# Reshaping a nanobody against ATP synthase subunit epsilon

An isoleucine sits on a β-strand in the middle of this site, offering a hydrophobic side chain to an approaching binder. It belongs to the epsilon subunit of F0F1 ATP synthase from Spiroplasma, the target of a 123-residue nanobody.

Target sequence: MQLTKLKIITPDEIYIDDLEVEYVNVRTADGQITVYANHSPVVSTLLIGDMKYEINGVIKYIHLHRGIIQVSKDQVKILTQRLYEVNEKGQRIKK

Starting nanobody: EVQLVESGGGLVQPGGSLRLSCAASGFSNYEVLKIGWVRRAPGKGEELVAYIFLIVGITWYADSVKGRFTISADISKNTAYLQMNSLRVEDTAVYYCARTDDIVIRSGGFAYWGQGTLVTVSS

Backbone model:
Amino acid sequence: MQLTKLKIITPDEIYIDDLEVEYVNVRTADGQITVYANHSPVVSTLLIGDMKYEINGVIKYIHLHRGIIQVSKDQVKILTQRLYEVNEKGQRIKK
Amino acid sequence: EVQLVESGGGLVQPGGSLRLSCAASGFSNYEVLKIGWVRRAPGKGEELVAYIFLIVGITWYADSVKGRFTISADISKNTAYLQMNSLRVEDTAVYYCARTDDIVIRSGGFAYWGQGTLVTVSS
């Protein structure tokens, strides 16, 4: 399975840098999308809410504040003002 | 054609306030339009001061200005504003408005630059 690279950035830090993931699922202003490798280009604003991605068979969830997604052939970039990790039910996870 | 129209600046005493503005035109990628200010003090390098992504309102501030400067946008005019309060002598610099149409992270600078506006803070 071909992987895509996920980058998640806040103004203050690079939270995830070029992590190879199976897919990314986000809610955009134009609808919910799932991005696999070789997805066509997309630029959109993000709705406030939870995203998910899968790495090594494990699904991870992140709550995103307002943001932007930019998808290219081999990369998914997400910028958000702030974020925190959540479980499948959307409850914040303490690290 | 890409243009940045800057205004504001001037001479003010420490503790005073100024407001800079920067209007952008000639852009193509509206969702990722970012406007910011970079300042250069005499004999010193550049410092990124603040930026805003106009549509989503995501902002960033340098530690040196947090709590004193506020960046905002008027989307209908494609204009960003930098409200500078509690000014200090060390804020004296030429302030350049800058923009890019990409969500490129902080490294990789801005693609388009204004002419610069002098801000002088002195007694």

That residue, target I68, was initially surrounded by binder V32 from CDR1, F53 and V56 from CDR2, and I103 from CDR3 (numbered sequentially, with no antibody scheme). All structures and outcomes here were computed, and none was checked by experiment. Each mutant was made from the best design so far, called the template, and compared with it. Substitutions always refer to the binder.

## 1. N29F/F53Y/D101N

In CDR2, F53 lay against target I68 and L79, while N29 in CDR1 and D101 in CDR3 had no consistent partner. Should N29F/F53Y/D101N be adopted, the prediction went, the target would be held far more weakly. No reliable binding orientation emerged. A new hydroxyl beside two aliphatic side chains may have been costly, but its effect could not be separated from the other substitutions.

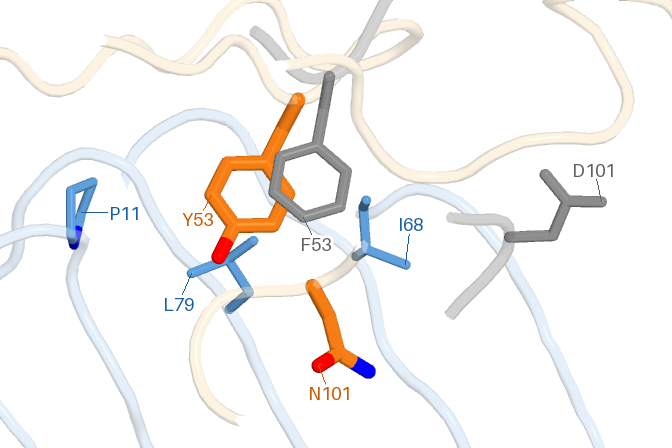
F53Y and D101N with target P11, I68 and L79, showing old side chains in gray, new ones in orange and target residues in blue. Each close-up shows one of several predicted models, with close polar atoms joined by dashes; a bond that most other predictions lack is treated as absent in the text.

## 2. F53M/V56A

Both positions touched target I68. F53 also reached L79, while V56 met T45 and made a backbone hydrogen bond to R66. With the template as the baseline, F53M/V56A sharply lowered predicted affinity, leaving the nanobody's placement uncertain. Trading a rigid ring for a flexible chain while shortening the valine probably left the hydrophobic patch poorly covered.

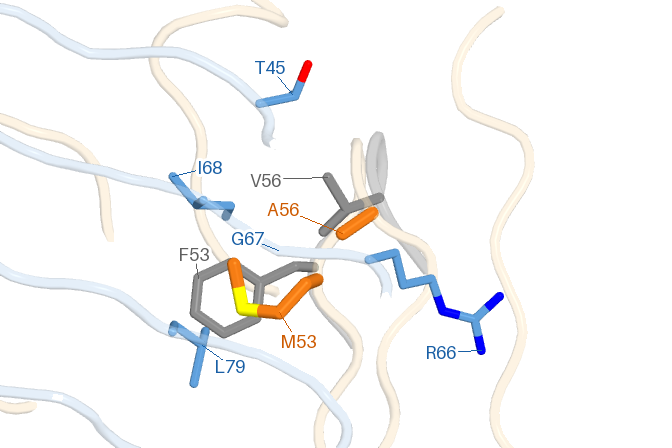
F53M and V56A beside target T45, R66, I68 and L79.

## 3. E31A/D101N

This pair removed two negative charges: E31 in CDR1, which grazed target V43, T45 and I68, and D101, which made no lasting contact. The computed call on E31A/D101N was much worse. Without a dependable model of the complex, the contacts offered no explanation, and neither substitution could be blamed alone.

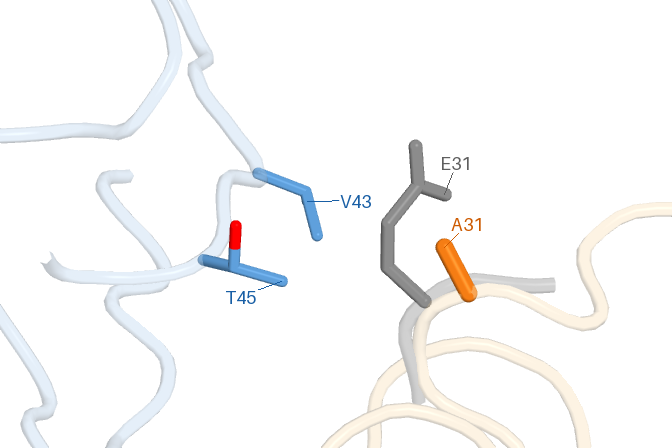
E31A near target V43 and T45.

## 4. V32L/I103T

V32 rested on target I68, and I103 lay across I68, Q70 and K77. The calculations indicated that V32L/I103T strongly disfavored complex formation, and they settled on no clear arrangement. Leucine may have been too bulky at 32, or the smaller, more polar threonine may have given up useful packing at 103.

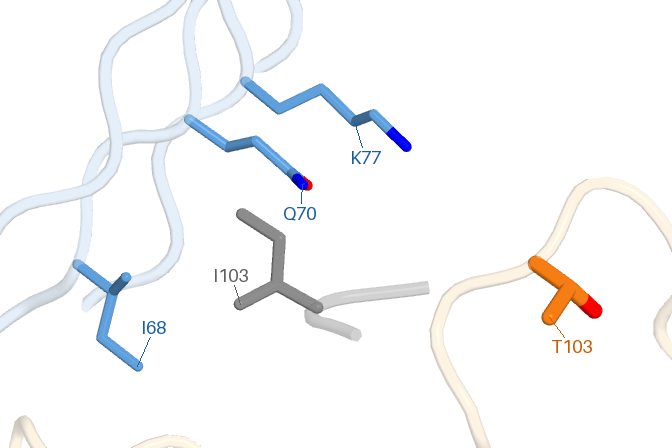
I103T with target I68, Q70 and K77.

## 5. V56D/I58N

Here two aliphatic CDR2 residues became polar. V56 had covered target T45 and I68, and I58 had spanned P11, R66, L79, T80 and Q81. The V56D/I58N mutant was predicted to bind far less tightly than the template and could not be placed with confidence. Burying polar groups means stripping away their water, a cost that nearby target R66 apparently did not repay.

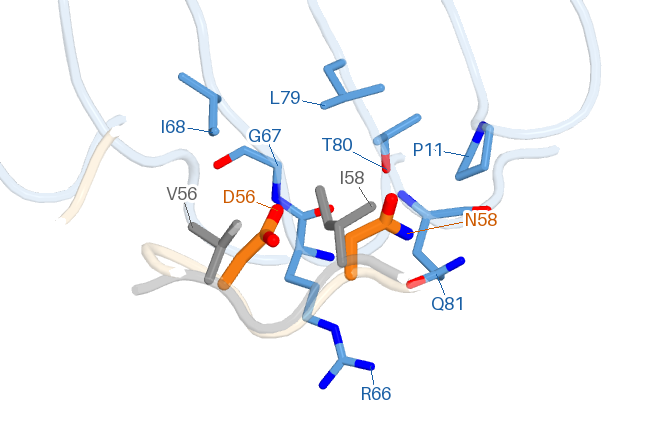
V56D and I58N with target P11, R66, I68 and L79 through Q81.

## 6. V32S/K34Q

Within CDR1, V32 contacted target I68, whereas K34 had no regular partner. Should V32S/K34Q be adopted, the target was expected to be held more tightly, and this mutant became the template.

S32 only brushed target V43, and Q34 stayed out of the interface. Elsewhere, binder D101 gained a backbone hydrogen bond to Q70, while V56 lost its packing against T45 and T59 lost its backbone bond to Q81. A smaller residue at 32 may have let the nanobody shift and bring CDR3 closer, though removing the charge at 34 could also have mattered.

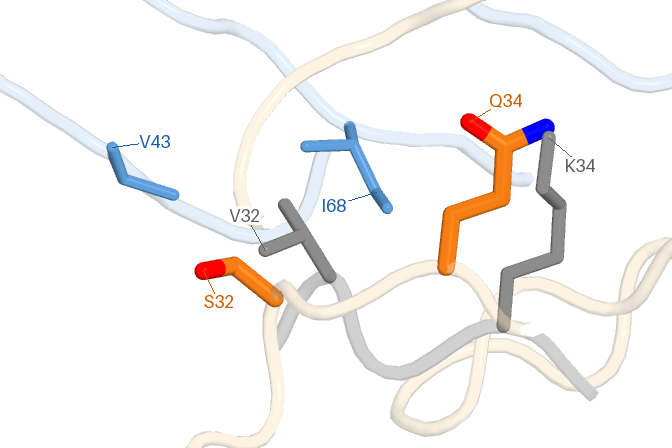
V32S and K34Q with target V43 and I68.

## 7. F53W/I58Q

In the new template, F53 still met target I68 and L79, and I58 lay along R66, L79, T80 and Q81. Against that baseline, F53W/I58Q greatly reduced modelled affinity, with no trustworthy complex to inspect. The larger indole may have crowded the patch, and glutamine was probably a poor replacement for a branched hydrocarbon.

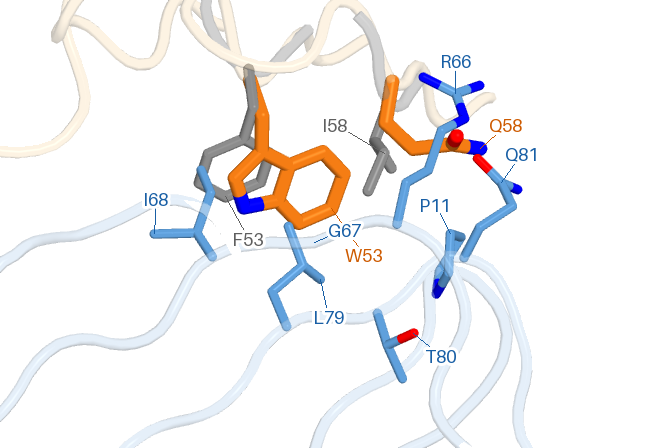
F53W and I58Q facing target P11, R66, I68 and L79 through Q81.

## 8. E31A/D101N/R106K

Of these three residues, only D101 now engaged the target consistently, through its backbone bond to Q70. For E31A/D101N/R106K, the predicted verdict was far worse, and the binding geometry was unresolved. This was the third loss involving D101N. The aspartate might help to shape CDR3, but it had never been changed alone.

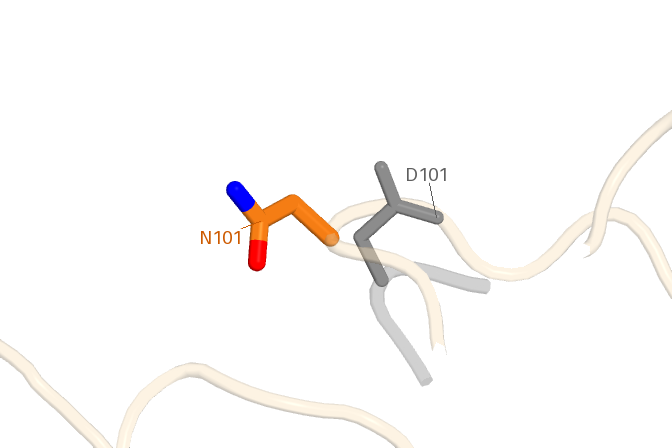
D101N in the binder, with no target residue close enough to be drawn.

## 9. Y30D/E31A/V104T

Y30 in CDR1 made only glancing contact with target V43, and neither E31 nor CDR3's V104 had a steady partner. The calculations indicated that Y30D/E31A/V104T favored complex formation, so it joined V32S/K34Q in the template.

All three positions now engaged the target: D30 against V43, A31 against S44, T45 and I68, and T104 against K7, I9 and K77. Binder V56 recovered T45, and I103 gained packing with I68 and a backbone hydrogen bond to Q70. Shorter CDR1 side chains plausibly allowed a closer approach, while threonine kept valine's shape and added a hydroxyl suited to lysine neighbors. The credit belonged to the set, although it showed that alanine at 31, present in two earlier losses, could be accommodated.

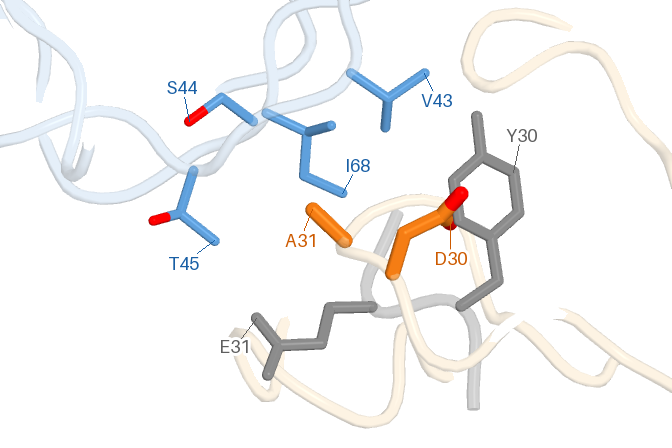
Y30D and E31A beside target V43, S44, T45 and I68.

## 10. F53Y/V56W/D101Y

F53 and V56 shared target I68, and V56 and D101 made backbone bonds to R66 and Q70, respectively. The F53Y/V56W/D101Y mutant was computed to bind much less tightly than the template, with no convincing docking arrangement. All three side chains grew, so crowding seemed likely, particularly where tryptophan replaced a compact valine.

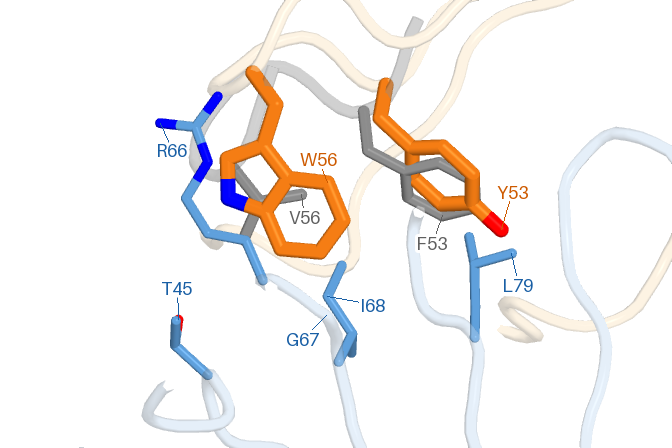
F53Y and V56W with target T45, R66, I68 and L79.

## 11. D30F/Y51I/R106Y

These positions lay around the rim. D30 sat against target V43, Y51 in CDR2 skimmed P11, and R106 in CDR3 lightly touched P11 and D12. Were D30F/Y51I/R106Y adopted, the predicted hold on the target would be far weaker. The mutant's orientation was uncertain. A ring at 30 may have undone the close approach of CDR1, and losing arginine may have removed an attraction to target D12.

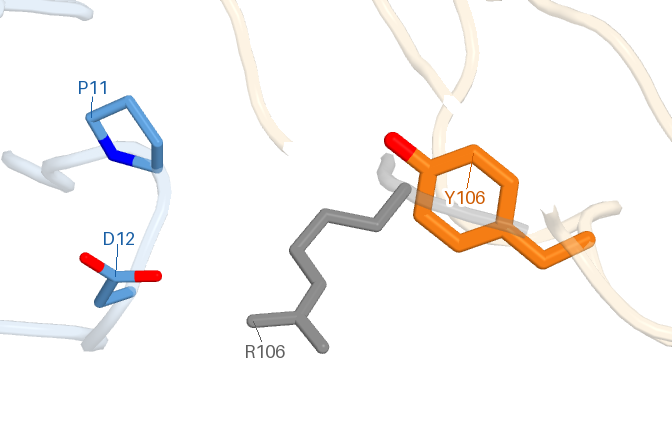
R106Y near target P11 and D12.

## 12. I103L/T104W/R106S

In CDR3, I103 contacted target I68, Q70, K77 and I78, T104 met K7, I9 and K77, and R106 grazed P11 and D12. Relative to the template, I103L/T104W/R106S lowered predicted affinity, though the complex remained interpretable.

L103 touched I68, Q70 and L79, W104 reached I9, E13 and I14, and S106 had no stable contact. Neither 103 nor 104 still met target K77, and the backbone bonds from 101 and 103 to Q70 both disappeared. The new shapes probably drew the loop out of alignment with the target strand, at a cost the tryptophan's contacts did not cover.

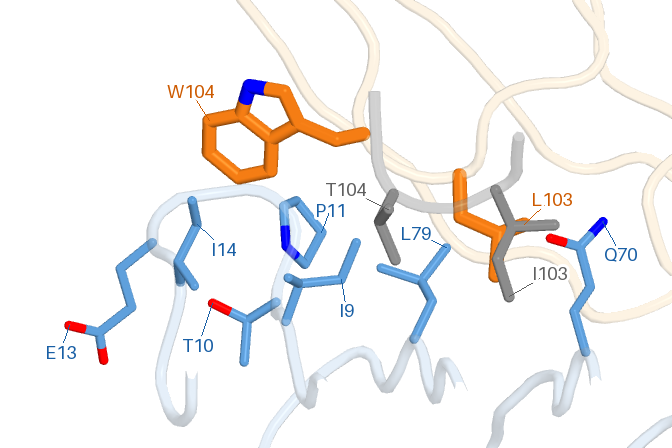
I103L and T104W with target I9, E13, I14, Q70 and L79.

## 13. F53Y/D101N

F53 covered target I68 and L79, and D101 held its backbone bond to Q70. The modelled call on F53Y/D101N was worse. Y53 and N101 kept those same interactions, so the contacts did not explain the decline. Partial burial of the hydroxyl or loss of the negative charge could have been responsible.

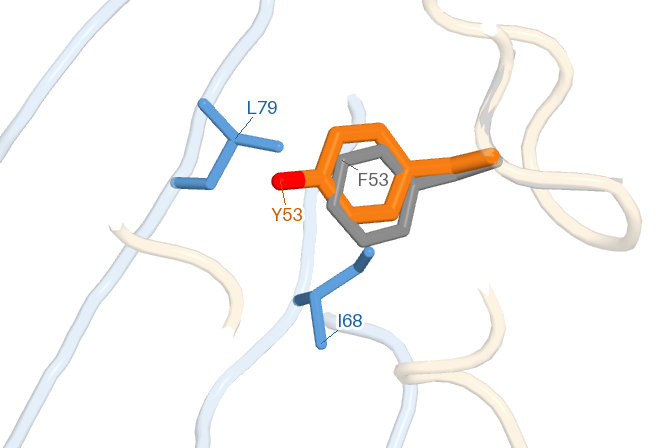
F53Y against target I68 and L79.

## 14. D30S/S32T/I103Y

D30 leaned on target V43, S32 brushed V43 and Q70, and I103 fitted among I68, Q70, K77 and I78. By calculation, D30S/S32T/I103Y heavily disfavored complex formation, and no binding mode was well supported. Tyrosine may have been too long for the space at 103, and threonine restored a branch at 32 that could have hindered close approach.

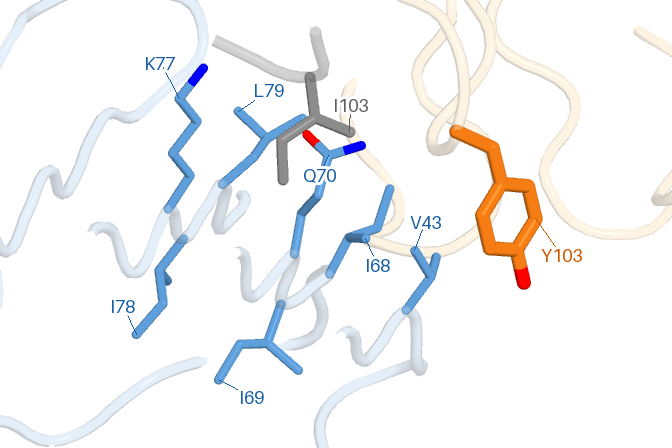
I103Y among target V43, I68, Q70 and K77 through L79.

## 15. I55Q/V56A

In CDR2, I55 just reached target T45, while V56 covered T45 and I68 and made its backbone bond to R66. The I55Q/V56A mutant was expected to bind far less tightly than the template, and its position could not be established. Both mutants carrying V56A had now fared badly, suggesting that valine's methyl groups mattered, although each had a second substitution.

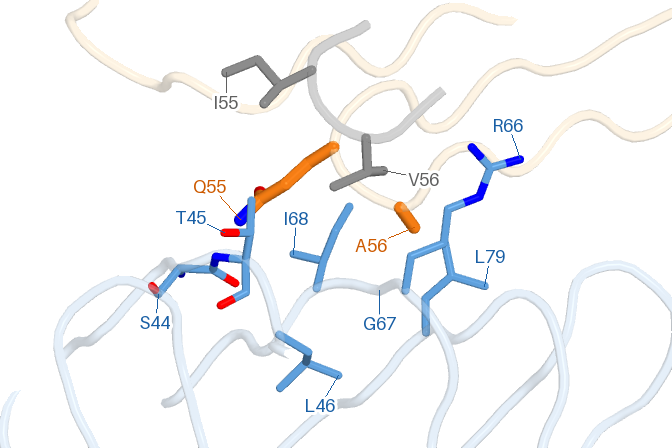
I55Q and V56A beside target S44, T45, R66 and I68.

## 16. I58N/I103A

These isoleucines served different parts of the site, with I58 on target R66 and L79 through Q81, and I103 on I68, Q70, K77 and I78. Should I58N/I103A be adopted, the modelling suggested, the target would be held much more weakly. No credible complex was obtained, probably because CDR2 and CDR3 gave up hydrophobic surface together.

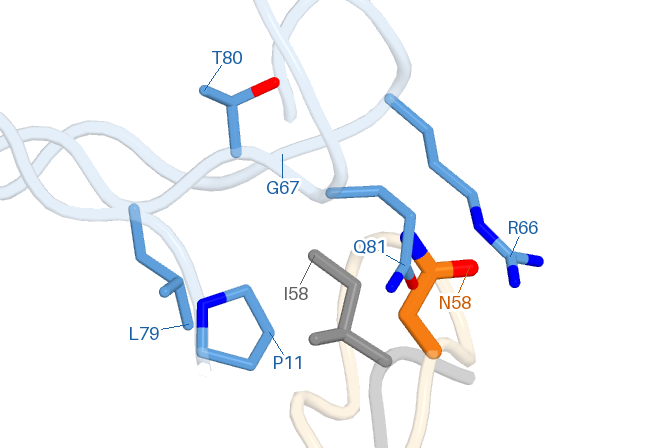
I58N with target P11, R66 and L79 through Q81.

## What this target wants from a binder

The best design was mutant 9, which carried Y30D/E31A/V32S/K34Q/V104T. It was predicted to be far better than the starting nanobody, although confidence in its interface was only moderate.

Final nanobody: EVQLVESGGGLVQPGGSLRLSCAASGFSNDASLQIGWVRRAPGKGEELVAYIFLIVGITWYADSVKGRFTISADISKNTAYLQMNSLRVEDTAVYYCARTDDITIRSGGFAYWGQGTLVTVSS

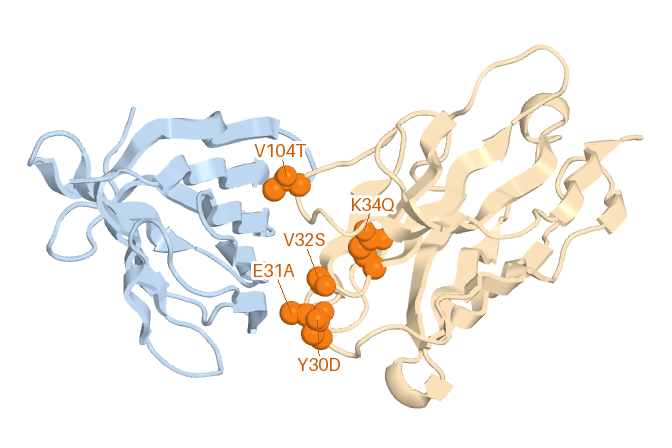
The whole final complex, with the target in pale blue, the binder in pale orange and the side chains that differ from the start as orange spheres.

The predictions favored a closely fitted hydrophobic cover over target I68, L79 and their neighbors, made from phenylalanine at binder position 53, valine at 56, and isoleucines at 58 and 103. Backbone hydrogen bonds flanked it, from V56 to target R66 and from D101 and I103 to target Q70. Binder W60 on target P11 and a salt bridge from D102 to target K77 added to the final interface, though neither position was varied.

Around that core, the predictions favored compact side chains: D30, A31 and S32 near target V43 through T45, and T104 beside target K7, I9 and K77. They argued against enlarging, trimming or adding polarity to the core residues, against bulky rings at 30 or 104, and against replacing D101. Because every mutant combined substitutions, these preferences are best read as belonging to combinations, with the share of any single residue left uncertain.